Tuning a nanobody against a DUF2188 domain-containing protein

The surface this nanobody covers is a set of strands, flanked by loops and helices, on a DUF2188 domain-containing protein from Natrialbaceae. It is rich in acidic side chains and offers exposed backbone for hydrogen bonding. Every structure and binding outcome here comes from computation, and none from measurement.

Target sequence: MPDSDDTEYEWEVMVTADVEHTPRVTADSPDDAEDEAAEYIREEYGATPENVTHETELSDGRHQVCVWAERHFYPTATEATEADALEAAKEEVQREHSVQTSDIRGTSARKIREVPA

Starting nanobody: QVQLVESGGGSVQPGESLRLSCQASGRTFSLFAMAWYRQAPGKQRELVARIGRNGIINYGDSAWGRFTISRDNTRNTVYLQMTSLNVEDTAVYYCNGLIRNRGSIKGGDRYWGRGTQVTVSS

Backbone model:
């Protein structure tokens, strides 16, 4: 039964990754800019900031800050196996959010449904 | 110990192009967010371009549309391709590297090159 070997399932995959953001914020000092940037990322993405580093003051007076934050993504994938679903989901997150493999902290999948033949 | 070594600076005429290179050593290059800054006489150092370790790019206002930053992790090198140069681009261009502190919510290790002179004139 060659076609039965290709039974596929829809998977929900949680991908946890460290993501780099470079917000530009208004603040009175580099330290205040770091606090503002961290709060912005927390509020905008529901993310957990893990490192906040002031990069530079810009000519318009704003501050560019690098914020690394842990984020959770929930892509779906249609694949025959969990292993393929994990890889597909990791690749999607890496592409969409400029995440390297070394920045992925974990993945887990759950089967949603069998895809009808 | 970390070293950032710039090259490619020099004198050019207005309208010409120049490519700067910066090679990093002493720490794993893929950890760096890399940047180019410049400082003209009597002015503050300003961001020209930044490329994060994951390739996220930010330009300063003076560079947008004319300059391109890129990196080659296999050569431990960041580049700045400058086109349509004018006399206001005359400055010392500095390579900068930033590695975030792991395990700390704030701060990172910041490194600077010695700079390379770019002169745009007759």
């Amino acid at each position: 039964m060659p076609d039965s070997d290709d039974t596929e399932y829809e998977w929900e995959v949680m991908v946890t990754a460290d993501v780099e953001h470079t917000p530009r914020v208004t603040a009175d000092s580099p330290d205040d800019a770091e606090d503002e940037a961290a709060e912005y990322i927390r509020e905008e993405y529901g993310a957990t900031p893990e490192n906040v580093t002031h990069e530079t003051e810009l000519s318009d007076g704003r501050h560019q800050v690098c914020v690394w934050a842990e984020r959770h993504f929930y892509p779906t994938a249609t694949e025959a196996t969990e292993a393929d679903a994990l890889e597909a989901a990791k690749e999607e997150v890496q592409r969409e959010h400029s995440v390297q493999t070394s920045d992925i902290r974990g993945t887990s999948a759950r089967k949603i449904r069998e895809v009808p033949a | 110990q970390v070293q950032l070594v710039e090259s490619g600076g020099g004198s050019v005429q207005p309208g010409e192009s120049l490519r700067l290179s910066c090679q990093a050593s002493g720490r794993t290059f893929s950890l760096f967010a890399m940047a180019w800054y410049r400082q003209a006489p009597g002015k503050q150092r300003e961001l020209v371009a930044r490329i994060g370790r994951n390739g996220i790019i930010n330009y300063g206002d003076s560079a947008w549309g004319r300059f391109t930053i890129s990196r080659d992790n296999t050569r431990n090198t960041v580049y700045l391709q400058m086109t349509s140069l004018n006399v206001e681009d005359t400055a010392v261009y500095y390579c900068n590297g930033l590695i975030r502190n792991r395990g700390s919510i704030k701060g990172g290790d910041r490194y600077w090159g010695r700079g390379t002179q770019v002169t745009v004139s007759s």

Residues are numbered sequentially along each chain, not by an antibody scheme. The binder's CDR3 loop follows the target's P49 to E55 strand, and its K106 reaches the helix carrying E34 and D35. CDR2 faces the target's E20, T22 and the region from S98 to D103. All mutations are in the binder, and each variant is compared with the reference, the best design so far.

The first variant changes G to M at position 52, R to E at 53, R to S at 100 and I to Q at 105. It is predicted to bind far worse, and cannot be placed reliably on the target. In the reference, R53 forms a salt bridge with the target's D103, and R53 and R100 both rest against its W68. Reversing a charge and removing that support could be costly, but no single mutation can be blamed.

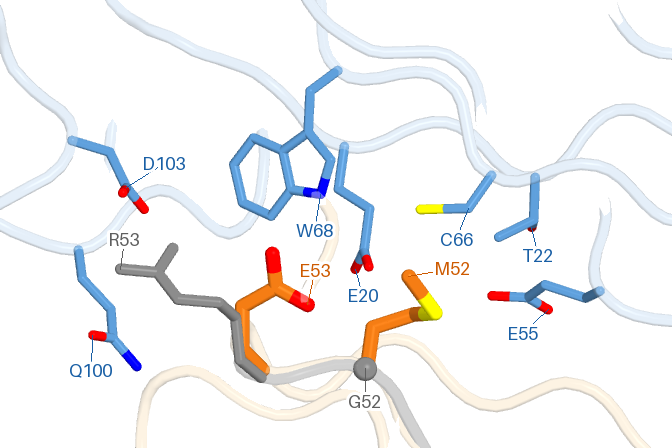
R to E at 53 and G to M at 52 on the reference pose near target E20, W68 and D103, with old side chains gray, new ones orange and target residues blue. Dashes in these pictures mark polar contacts in a single prediction; the text counts only contacts that most of the models share.

Changing I to K at position 56, Y to D at 59, G to P at 107 and G to S at 108 is expected to reduce affinity sharply. No dependable pose emerges. The reference's G107 hydrogen-bonds through its backbone to the target's V52. Proline has no amide hydrogen and restricts the backbone, so it is one plausible cause.

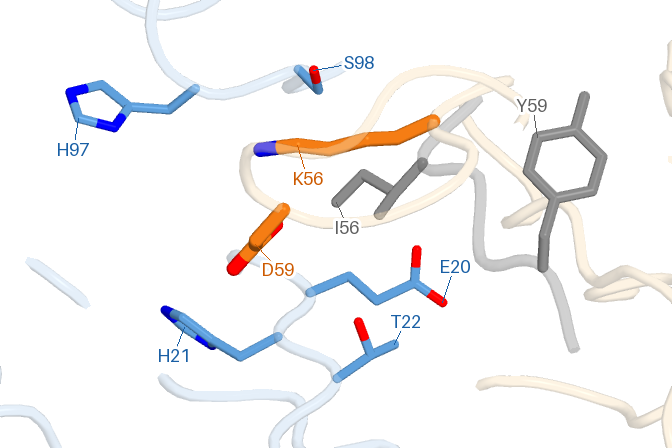
Y to D at 59 and I to K at 56, overlaid on the reference pose by target E20, T22 and S98.

Next come R to S at position 53, I to L at 99, S to R at 104 and I to L at 105. This variant is predicted to bind better and becomes the reference. S53 gives up the target's D103 and W68 but keeps a backbone bond to Q100. L105 adds side-chain contact with the target's V52, R104 preserves a backbone bond to N51, and position 99 still has no steady partner. A snugger fit along the strand may contribute, though the credit is shared.

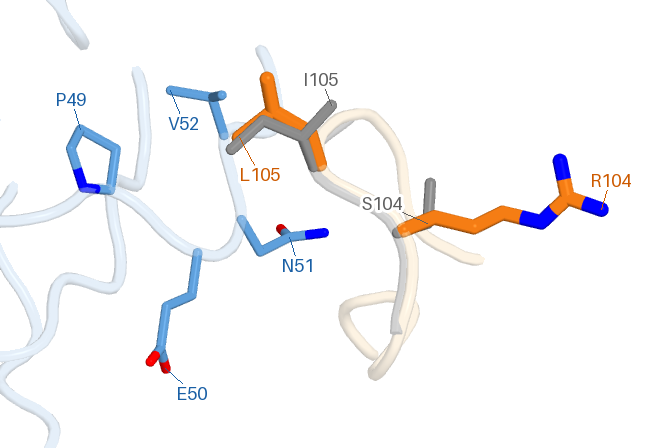
I to L at 105 and S to R at 104 beside target P49 to V52.

G to R at position 103, in CDR3, is predicted to be tolerated without benefit, so the reference stays. Neither residue makes lasting contact with the target. Extra positive charge does not automatically help against an acidic surface.

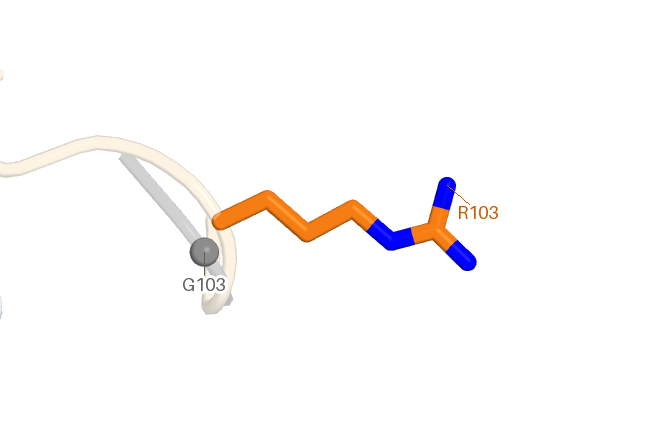
G to R at 103, with no target residue near enough to draw.

With I to H at position 56 and L to V at 105, predicted binding is about the same, and neither is kept. H56 leaves the target's S98 and only grazes T22. The shorter V105 loses side-chain contact with P49, E50 and V52 but still pairs with the strand's backbone. New hydrogen bonds from the binder's S53 to the target's E20 may compensate.

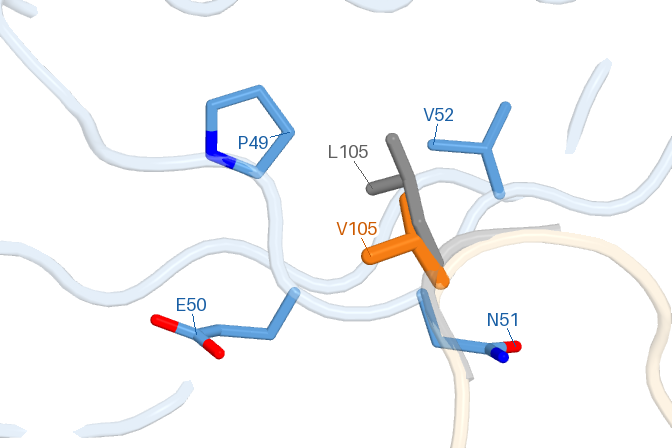
L to V at 105 beside target P49 to V52.

Combining G to A at position 52 with G to R at 103 is expected to enhance affinity, and both are carried forward. A52, like the glycine, only brushes the target's E20, and R103 still lacks a partner. Elsewhere, the binder's R100 gains a salt bridge to D18, its L98 reaches C66 and its R50 settles against T22, while a few other contacts lapse. Since R103 alone was neutral, the alanine appears to matter, perhaps by steadying CDR2.

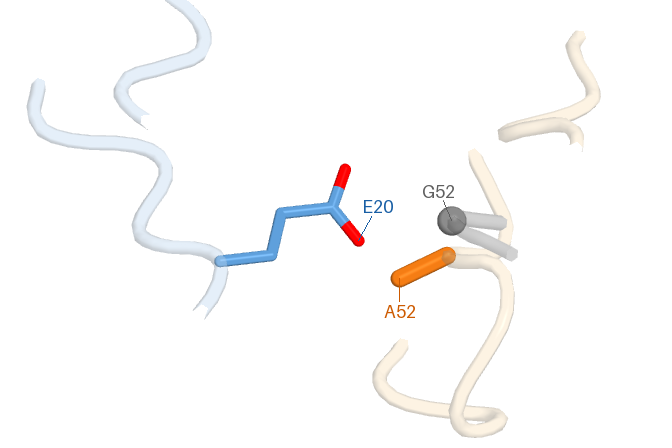
G to A at 52 near target E20.

S to E at position 53 with R to L at 110 is predicted to be highly damaging. E53 reaches the target's W68 but brings negative charge close to D103. L110, in CDR3, still lies against the target's E55 but loses the hydrogen bond to its backbone. Repulsion and the lost bond are both reasonable explanations.

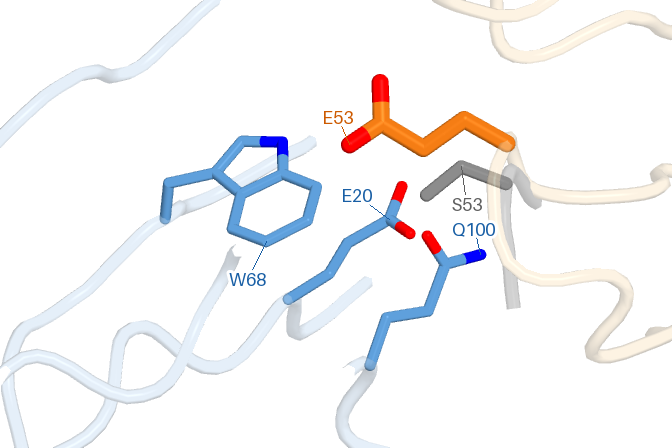
S to E at 53 among target E20, W68 and Q100.

A variant with S to L at position 53, N to Q at 54, R to K at 104 and G to T at 108 is predicted to bind much worse. Its placement is uncertain. In the reference, N54 hydrogen-bonds to the backbone of the target's S98, and G108 bonds to T53. Larger side chains might disturb either arrangement.

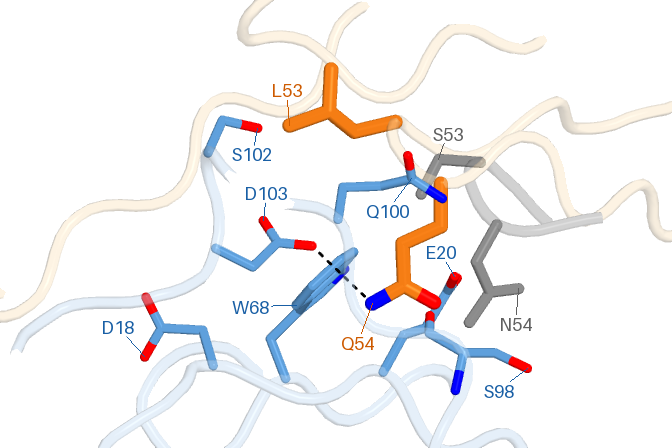
N to Q at 54 and S to L at 53 near target W68, S98 and Q100.

I to F at position 56 leaves expected affinity essentially unchanged and is not adopted. The ring trades a faint contact with the target's S98 for an equally faint one with T22. Together with the histidine variant, this suggests a position with room to spare and little to grip.

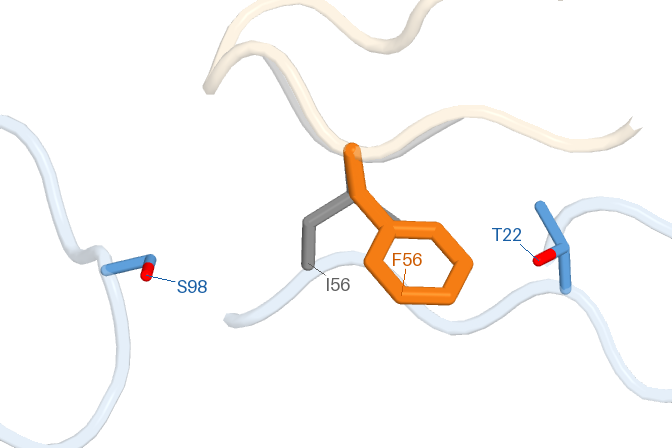
F replacing I at 56, with target T22 and S98.

N to E at position 58, in CDR2, is predicted to improve binding, giving a new reference. Both residues hydrogen-bond to the target's T22. The binder's N54, I56 and R110 gain contact with Q100, S98 and T53 respectively, while K106 slips off E34. A carboxylate may accept the hydrogen bond more strongly, and the target's R24 nearby could favor its charge, although no salt bridge is seen.

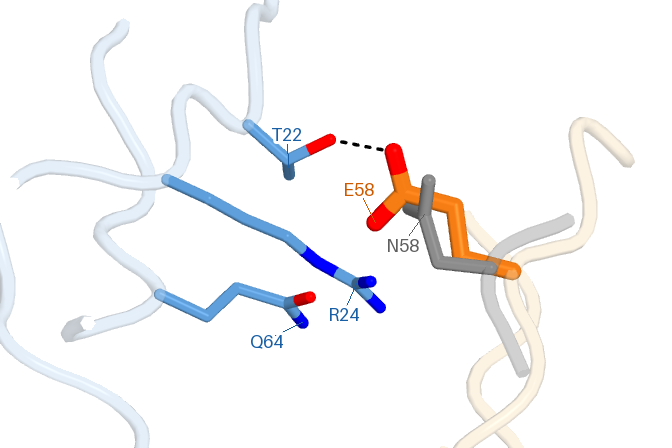
N to E at 58 with target T22, R24 and Q64.

Mutating R to K at position 50 and R to N at 110 is predicted to impair binding severely. K50 keeps the salt bridges to the target's E20 and E55, and N110 keeps the bonds to the backbone of H54 and E55. What goes is the close fit of R50 against T22 and E55, and of R110 against T53 and E55. One or both arginines probably contribute through shape as well as charge.

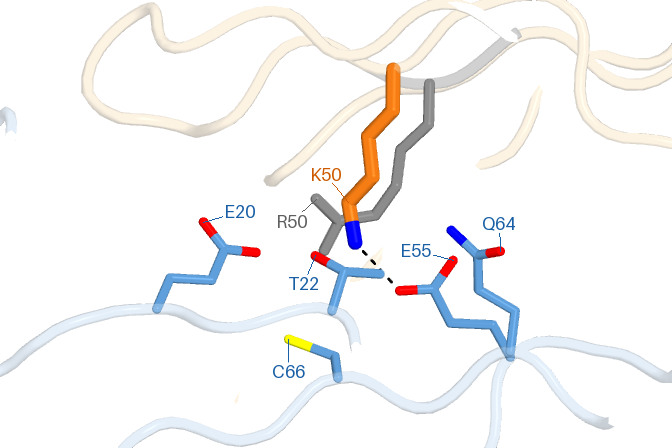
R to K at 50 among target E20, T22 and E55.

Another variant carries S to D at position 53, L to M at 98, R to Y at 104 and L to M at 105. Expected affinity falls steeply, and no trustworthy complex is obtained. It alters the leucines that sit against the target's strands and again puts an acid at 53, so the cause remains ambiguous.

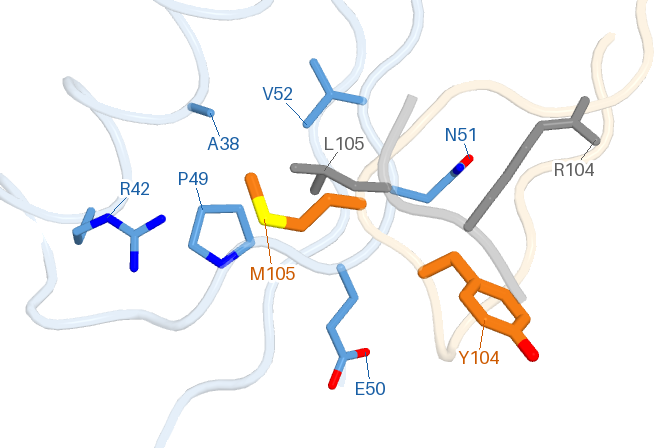
L to M at 105 and R to Y at 104, overlaid on the reference pose by target P49 to V52.

R to F at position 50, N to D at 54, N to M at 101 and G to Y at 107 are together predicted to be very damaging. The binder finds no convincing position. Phenylalanine cannot replace the salt bridges from R50 to the target's E20 and E55, and tyrosine may crowd the backbone pairing at V52, but neither is tested alone.

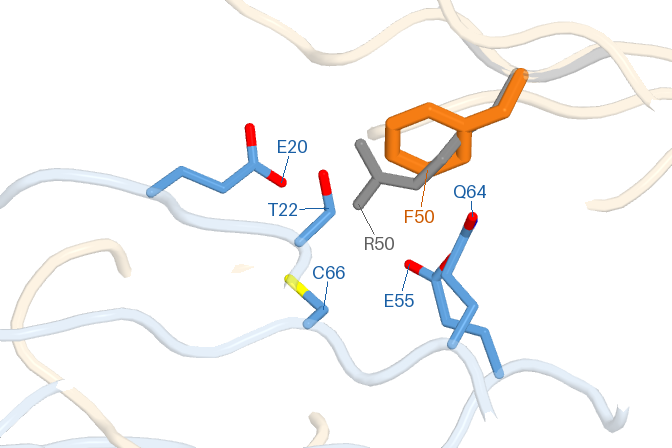
R to F at 50, overlaid on the reference pose by target E20, T22 and E55.

Changing E to N at position 58, N to D at 101, R to N at 104 and L to P at 105 is expected to reduce affinity greatly. The pose is again unresolved. This undoes the favorable glutamate and makes CDR3 less positive, while proline may break the backbone pairing of position 105 with the target's V52.

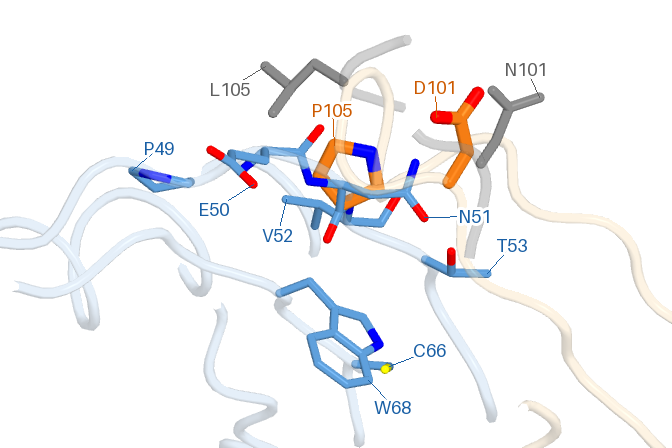
L to P at 105 and N to D at 101, overlaid on the reference pose by target P49 to T53.

S to T at position 53 with N to S at 101 is predicted to bind about as well as the reference, which is retained. T53 of the binder adds hydrogen bonds to the target's E20 and touches W68, and S101 keeps the backbone bond to N51. Contacts made by the binder's N54, L105 and R110 thin out, possibly cancelling the gain.

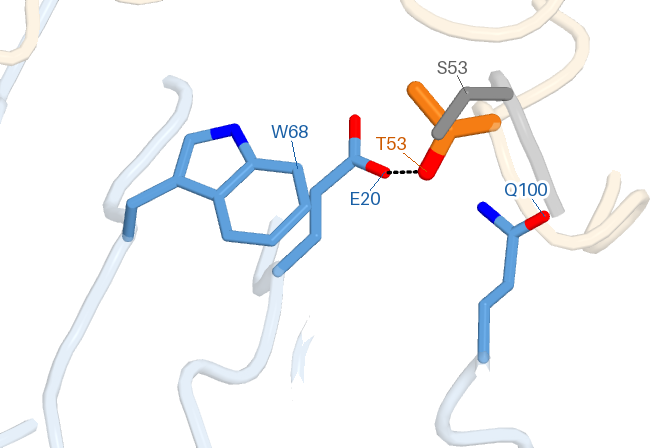
S to T at 53 with target E20, W68 and Q100.

G to D at position 108 is predicted to bind far worse. The glycine bonds to the target's T53 through its backbone, whereas the aspartate hydrogen-bonds to N51 and T53. However, the neighboring G107 loses its backbone pairing with V52, and K106 shifts from the target's D31 to E34. The new side chain seems to earn its bonds by pulling the loop out of position.

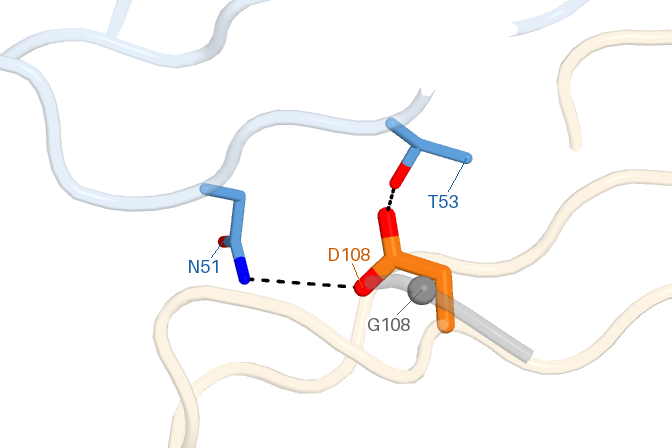
G to D at 108 beside target N51 and T53.

The best design is the reference established by N to E at position 58. It differs from the start by A52, S53, E58, L99, R103, R104 and L105, and is predicted to bind far better, with a confidently modelled interface.

Final nanobody: QVQLVESGGGSVQPGESLRLSCQASGRTFSLFAMAWYRQAPGKQRELVARIASNGIIEYGDSAWGRFTISRDNTRNTVYLQMTSLNVEDTAVYYCNGLLRNRRRLKGGDRYWGRGTQVTVSS

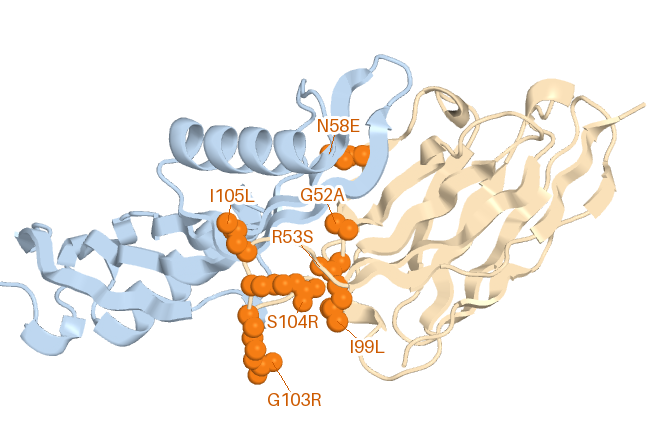
The final complex, with the target pale blue, the binder pale orange and side chains that differ from the start as orange spheres.

The predictions favor a CDR3 whose backbone pairs with the target from N51 to E55, with glycines at binder positions 107 and 108 and leucines at 98 and 105 against the strands. Valine at 105 appears tolerable. They favor positive side chains that have definite partners: R50 for the target's E20 and E55, R100 for D18 and D103, R102 for D18, and K106 for D31 and D35. The binder's R110 and framework Y37 also hold the backbone at the target's E55.

In CDR2, the predictions favor alanine at 52, a small neutral polar residue at 53, and glutamate at 58 facing the target's T22, with N54 retained against S98. Position 56 is comparatively permissive. The clearest thing to avoid is aspartate at 108. Acids at 53, prolines in the paired stretch of CDR3 and replacements for R50 or R110 also look risky, although each was tried only alongside other mutations.